Tuning a nanobody against a DUF2452 protein

The target is a DUF2452 domain-containing protein from Gammaproteobacteria.

Target sequence: MTNKTKNNSLLPYGTSSSAPAIKLPDLKLFHSERGSIARNYFENAAELLNKEFNELKELSQLNDIVYGASYNFVPRVGQKYHLYQKEDGSYLLSMIENWKTYKFLASVTYTADSVWKRS

Starting nanobody, numbered sequentially rather than by an antibody scheme: ELQLVESGGGLVQAGGSLTVSCAASGFTISLVATGWSRQAPGKERELVAGINFFGQTEYADTVKGRFTISRDNAKNTLYLQMNSLKPEDTAMYYCARSDDFGSLKEADFDYWGQGTQVTVSG

Computed backbone of the complex, before any changes:
């Protein structure tokens, strides 16, 4: 590890205005006149990794809700279901679409990996 | 470390429009519930608009149809577009966050920024 742990984030140019979770190391090539032309390649690759990481976090949070929801059926792979919220804040998963009694949150599909995904 | 930085406040004439912004850092706004609270002198803080993990929005009755909450996930920034402003909209506007990412209940919002002043004259 080089100088490495020095203070500066070299990459003011990220995927968002916040500090992304996955950051490029502070390499001399990014500061050099000759090496800086390669910066776009590495920044774009880091941007894609951060996007994928955020999608994974989103998927995990969705699954936390769906697995905590009430339902009385055995989910089938490939089948779409509808997630609702009751007035008390608890969650309900149903085959019923457009159920006006409860607040509709999302449609979700059960997959072979036992992971719920947004439809 | 979590930060919420509001901007865009100012003085505006009644009937006018204004957009306030909240730059979030240290977390991803689309993975939590965020919103806008306001507090006028002598009044309780109230949540005027919220948006949750599912993208669902809620508004206080006093601002429905006039205010629009939105977010730009690429910029990690929350917005409040305020139209048809009234003198009673004068308040300090705070960006708000809840870790209960599915909630839009006012009581669940636990984090606030420093606020931006909106003053509506006339």
């Amino acid at each position: 590890m080089t100088n490495k742990t020095k203070n500066n984030s070299l990459l003011p140019y990220g995927t968002s205005s916040s500090a992304p979770a996955i950051k490029l190391p502070d390499l001399k090539l990014f500061h050099s006149e000759r090496g800086s032309i390669a910066r776009n390649y590495f920044e774009n690759a880091a941007e894609l990794l951060n996007k994928e990481f955020n999608e994974l976090k989103e998927l995990s949070q969705l699954n936390d809700i769906v697995y905590g929801a009430s339902y009385n059926f055995v989910p089938r792979v490939g089948q779409k279901y509808h997630l609702y919220q009751k007035e008390d804040g608890s969650y309900l998963l149903s085959m019923i679409e457009n159920w006006k009694t409860y607040k509709f949150l999302a449609s979700v599909t059960y997959t072979a990996d036992s992971v719920w995904k947004r439809s | 470390e979590l930060q919420l930085v509001e901007s865009g406040g100012g003085l505006v004439q009644a009937g006018g429009s204004l957009t306030v912004s909240c730059a979030a850092s240290g977390f991803t706004i689309s993975l939590v519930a965020t919103g806008w609270s306001r507090q006028a002198p002598g009044k309780e803080r109230e949540l005027v608009a919220g948006i949750n993990f599912f993208g669902q929005t809620e508004y206080a009755d006093t601002v429905k149809g006039r205010f629009t909450i939105s977010r730009d996930n690429a910029k990690n920034t929350l917005y409040l577009q305020m139209n048809s402003l009234k003198p009673e909209d004068t308040a300090m506007y705070y960006c708000a966050r809840s870790d209960d990412f599915g909630s839009l209940k006012e009581a669940d919002f636990d984090y606030w920024g420093q606020g931006t002043q909106v003053t509506v004259s006339g």

Every structure here, and the effect of every mutation, comes from computational prediction rather than measurement.

What does L31R do to the nanobody's CDR1 loop, where Leu31 rests against the target's helical Lys57, Glu58 and Gln61? It is predicted to diminish binding, so the starting design remains the template, our best so far. The variant has no reliable pose, but arginine may fit poorly where a compact hydrophobic side chain sat.

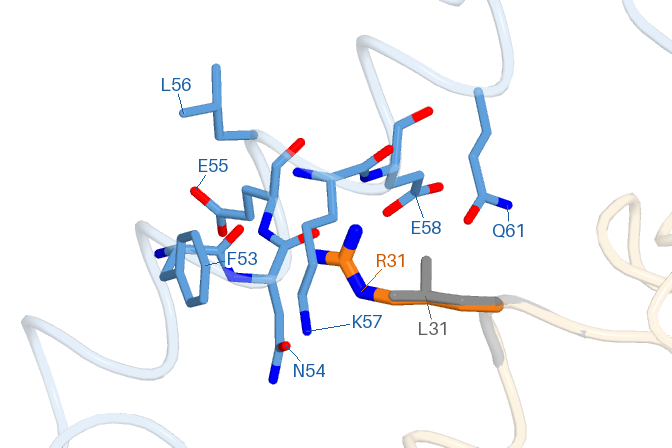
L31R laid onto the earlier pose, with the old side chain gray, the new one orange and target residues, including Lys57, Glu58 and Gln61, blue. Each close-up shows one of several predicted models, with close polar atoms joined by dashes; the text counts only contacts that most of the models share.

How about F101D in CDR3, replacing a ring that touches target Gln61 and Ile65? Predicted affinity increases, and this becomes the template. Asp101 still meets Ile65 and hydrogen-bonds to Gln61. The nanobody also shifts, trading some contacts for hydrogen bonds from its Thr28, Ser30 and Asp100 to target Lys57, Glu58 and Gln85, respectively. The benefit may come from this wider rearrangement.

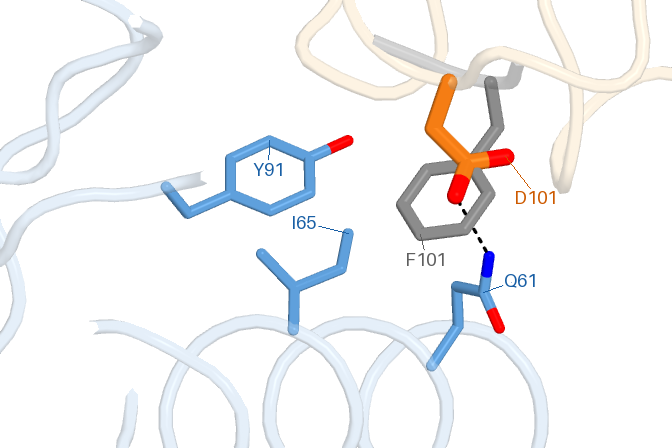
F101D near target Gln61, Ile65 and Tyr91, with the old binder laid onto the new pose.

What happens with F53N/F54V in CDR2? Binder Phe53 lies along target Glu58, Gln61, Leu62 and Ile65, while its neighbor Phe54 reaches target Ile65, Leu83, Leu105 and Ala106. Predicted affinity decreases sharply, and the pair is dropped. No dependable pose emerges; smaller side chains probably cover this largely hydrophobic surface poorly.

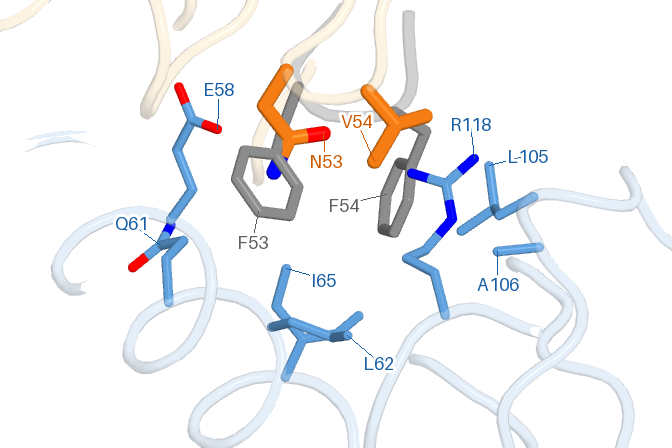
F53N/F54V laid onto the earlier pose, near target Leu62, Ile65 and Leu105.

And F54L/D110H, which puts leucine on that surface and replaces a CDR3 aspartate grazing target Thr5 and Lys6? This is predicted to diminish binding greatly, so the template stands. The variant cannot be placed with confidence. Leucine may lack the ring's reach, though the histidine could also contribute.

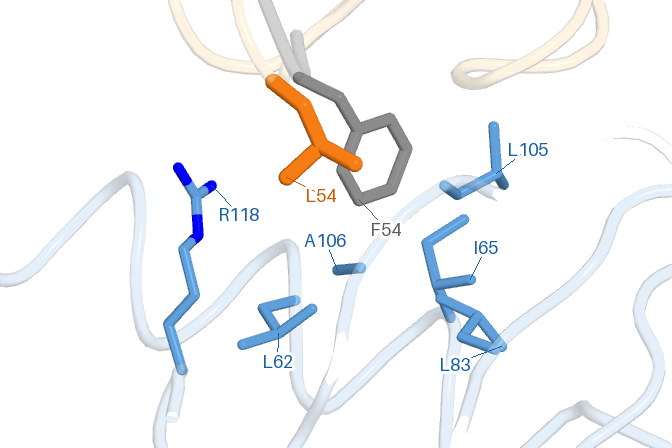
F54L among target Ile65, Leu83, Leu105 and Ala106.

What comes of T28L/F53Q, changing the threonine bonded to target Lys57 and the ring along the target helix? A large decrease in predicted affinity follows, and neither mutation is kept. With no trustworthy pose, a lost hydrogen bond and lost aromatic packing are both plausible causes.

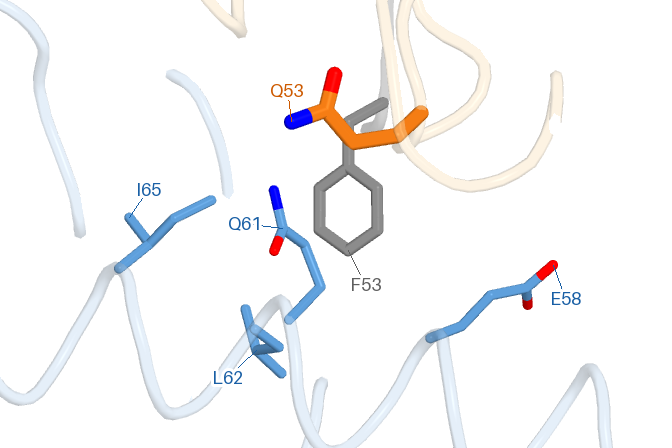
F53Q laid onto the earlier pose, beside target Glu58, Gln61, Leu62 and Ile65.

How does G55R/D101K fare? Binder Gly55 has no stable partner, while Asp101 contacts target Gln61 and Ile65. The pair is predicted to boost binding and joins the template. Arg55 forms a salt bridge with target Glu58 and lies against target Arg118 despite their like charges, and Lys101 keeps the hydrogen bond to Gln61. The added contacts may help, but the pose also moves, and neither mutation can be credited alone.

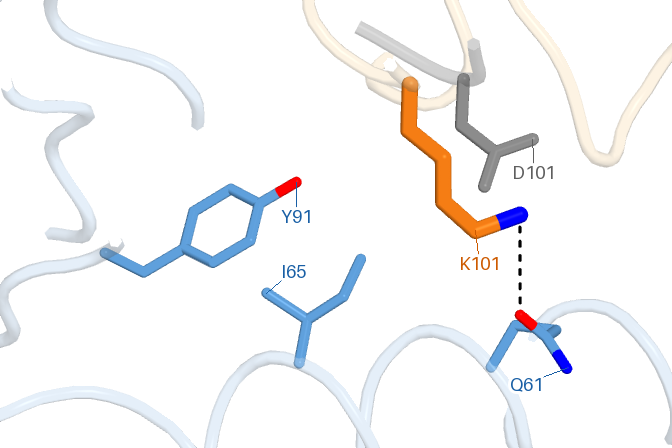
D101K near target Gln61, Ile65 and Tyr91.

What about T28D/F53S? Binder Thr28 bonds to target Lys57, and Phe53 covers the helix while its backbone bonds to target Arg118. Predicted affinity decreases steeply, leaving the template unchanged. In a shifted pose, Asp28 makes a salt bridge with Lys57 and Ser53 a hydrogen bond to target Gln61. These polar contacts apparently cannot replace the ring's broad packing.

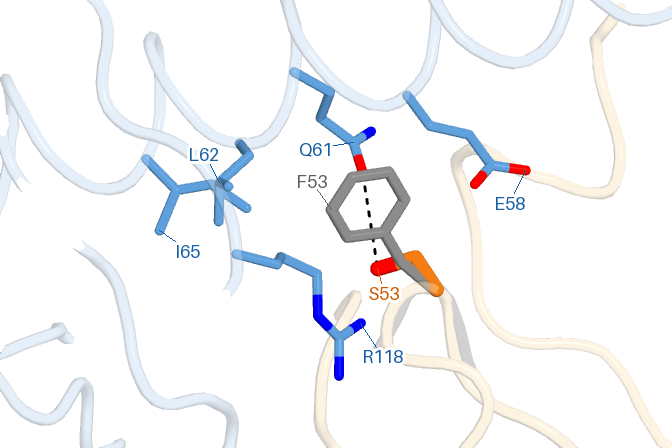
F53S beside target Glu58, Gln61, Leu62, Ile65 and Arg118.

How does CDR3 respond to S103E/D110Y, given that Ser103 brushes target Lys103 and Asp110 pairs with target Lys4? Predicted affinity is about the same, and the template stays. Glu103 gains a backbone hydrogen bond to target Gln85, while Tyr110 finds no lasting partner. As the pose shifts, binder Glu58 pairs with target Lys103, so gains and losses may cancel.

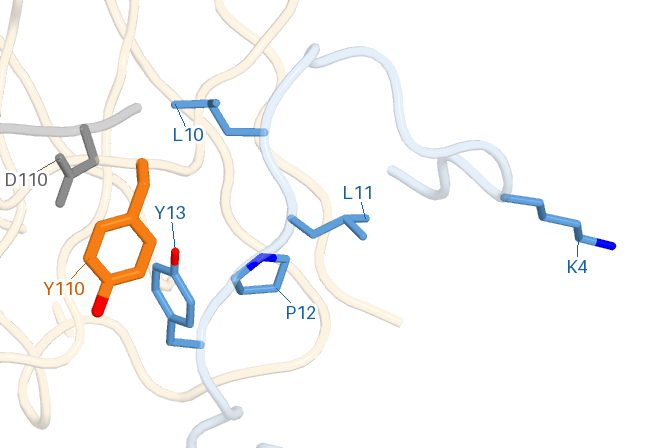
D110Y with target Lys4, Leu10, Leu11, Pro12 and Tyr13.

What does F53Q/F54K make of the rings covering the target's helix and strand residues Leu83 and Leu105? It is predicted to diminish binding severely and is set aside. There is no convincing pose to inspect, but burying polar and charged groups against hydrophobic residues is usually costly.

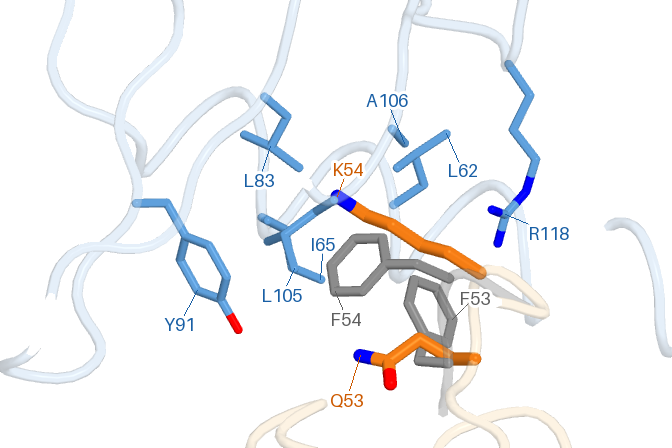
F53Q/F54K laid onto the earlier pose, near target Leu62, Ile65, Leu83 and Leu105.

What is the effect of E58Y at the nanobody's own Glu58, which has no consistent target contact in the template? Predicted binding hardly changes, and the mutation is not kept. The pose moves, but tyrosine finds no partner either, suggesting that this position contributes little.

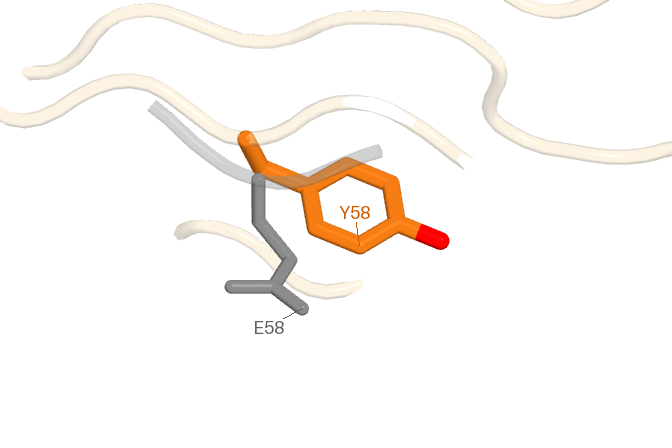
E58Y on the binder, with no target residue close enough to draw.

Where does L31D lead, placing a negative charge where leucine meets target Lys57, Glu58 and Gln61? Predicted affinity decreases, so leucine stays. Asp31 contacts only Gln61, and binder Ser30 loses its hold on target Glu58. Since both charges have fared worse here, leucine's nonpolar packing is probably what matters.

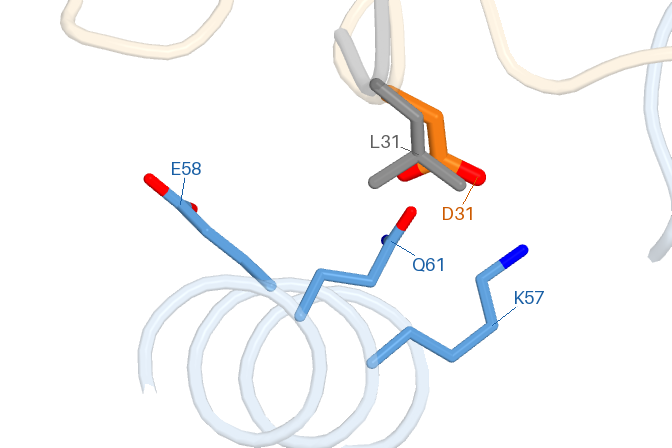
L31D beside target Lys57, Glu58 and Gln61.

What if D100P replaces the CDR3 aspartate that hydrogen-bonds to target Gln85? The round leaves predicted affinity roughly level and the template unchanged. Pro100 only skims target Gln61, but the shifted pose adds other contacts, including a backbone hydrogen bond from binder Leu31 to Gln61, which may compensate.

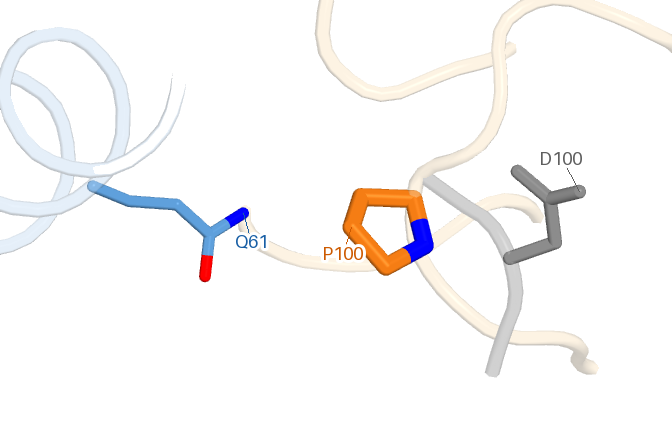
D100P near target Gln61, with the old binder laid onto the new pose.

How does V32Y/K101P turn out, when binder Val32 has no regular partner and Lys101 bonds to target Gln61? Together they are predicted to boost binding, giving a new template. Tyr32 makes no stable contact, while Pro101 settles against target Ile65. Binder Ser30, Leu31 and Phe54 gain contacts with target Asn54, Gln61 and Ala106, respectively, as some contacts with target Arg118 disappear. Proline may stiffen CDR3, or tyrosine may help indirectly; this round cannot separate them.

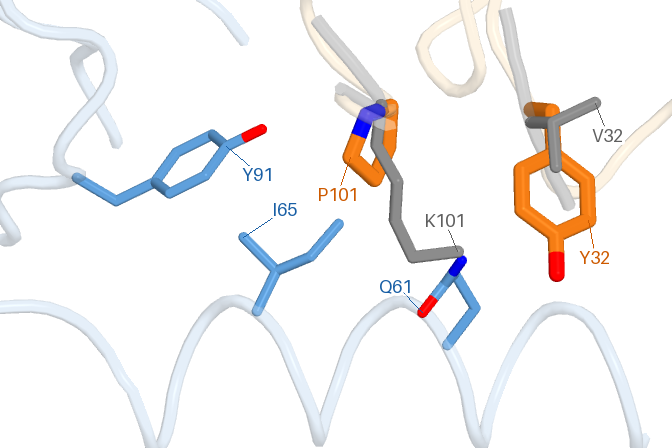
V32Y/K101P with target Gln61, Ile65 and Tyr91.

What follows from G26P/R55K? Binder Gly26 grazes target Ser17 and Ser18, and Arg55 pairs with target Glu58 close to Arg118. Predicted affinity holds about steady, and the pair is not adopted. Pro26 lightly touches target Ala19 and Pro20, while Lys55 has no persistent contact. The salt bridge may be worth little, perhaps because repulsion from Arg118 offsets it.

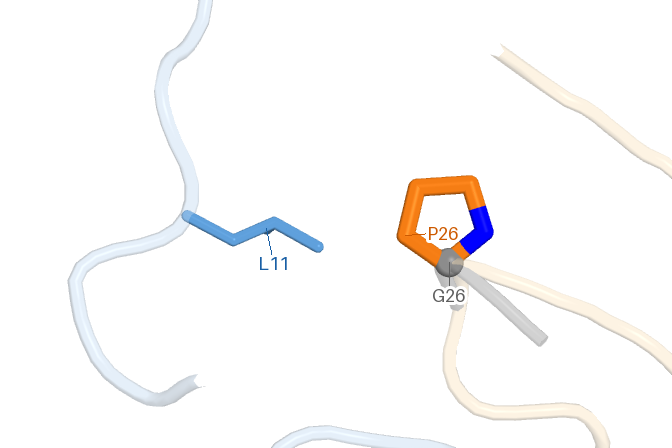
G26P with target Leu11.

And K105R, at the CDR3 lysine that forms a salt bridge with target Glu87? No real change in binding is predicted, so lysine remains. Arg105 hydrogen-bonds to the Glu87 backbone instead, apparently an even trade.

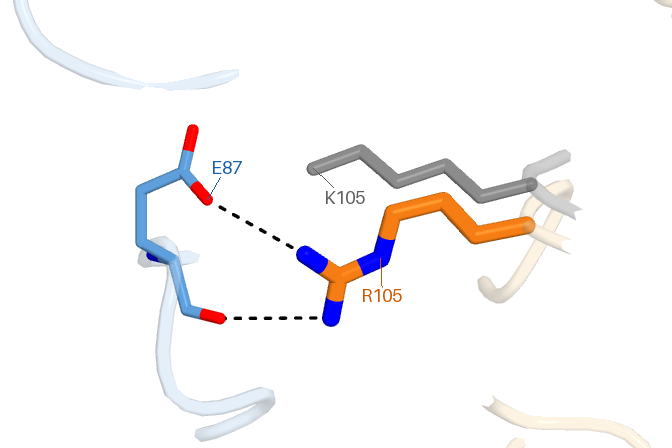
K105R beside target Glu87.

The best design is the template carrying V32Y/G55R/F101P relative to the start, with a confidently modelled interface and far higher predicted affinity.

Final sequence: ELQLVESGGGLVQAGGSLTVSCAASGFTISLYATGWSRQAPGKERELVAGINFFRQTEYADTVKGRFTISRDNAKNTLYLQMNSLKPEDTAMYYCARSDDPGSLKEADFDYWGQGTQVTVSG

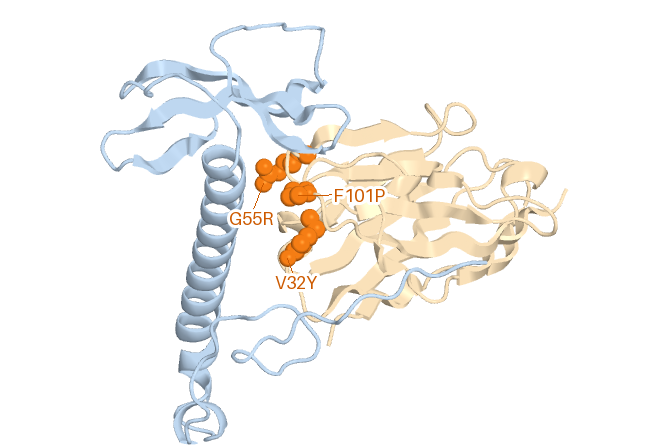
The final complex, with the target pale blue, the binder pale orange and side chains that differ from the start as orange spheres.

The predictions favor a binder with a hydrophobic center: Leu31 and Phe53 against the target helix, and Phe54 spanning target Ile65 and the strand residues Leu83, Leu105 and Ala106. Binder position 101 needs no aromatic ring; the best design puts proline there, alongside tyrosine at 32.

Around that center, binder Thr28, Ser30 and Gln56 supply hydrogen bonds, while Arg55, Asp99, Lys105 and Asp110 pair with target Glu58, Lys6, Glu87 and Lys4, respectively. This rim looks more forgiving, since variants changing binder positions 55, 100, 105 or 110 can leave predicted binding intact. Avoid charge at binder position 31, and keep the phenylalanines at 53 and 54. Neither ring is changed alone, but every variant lacking either is predicted to bind far more weakly.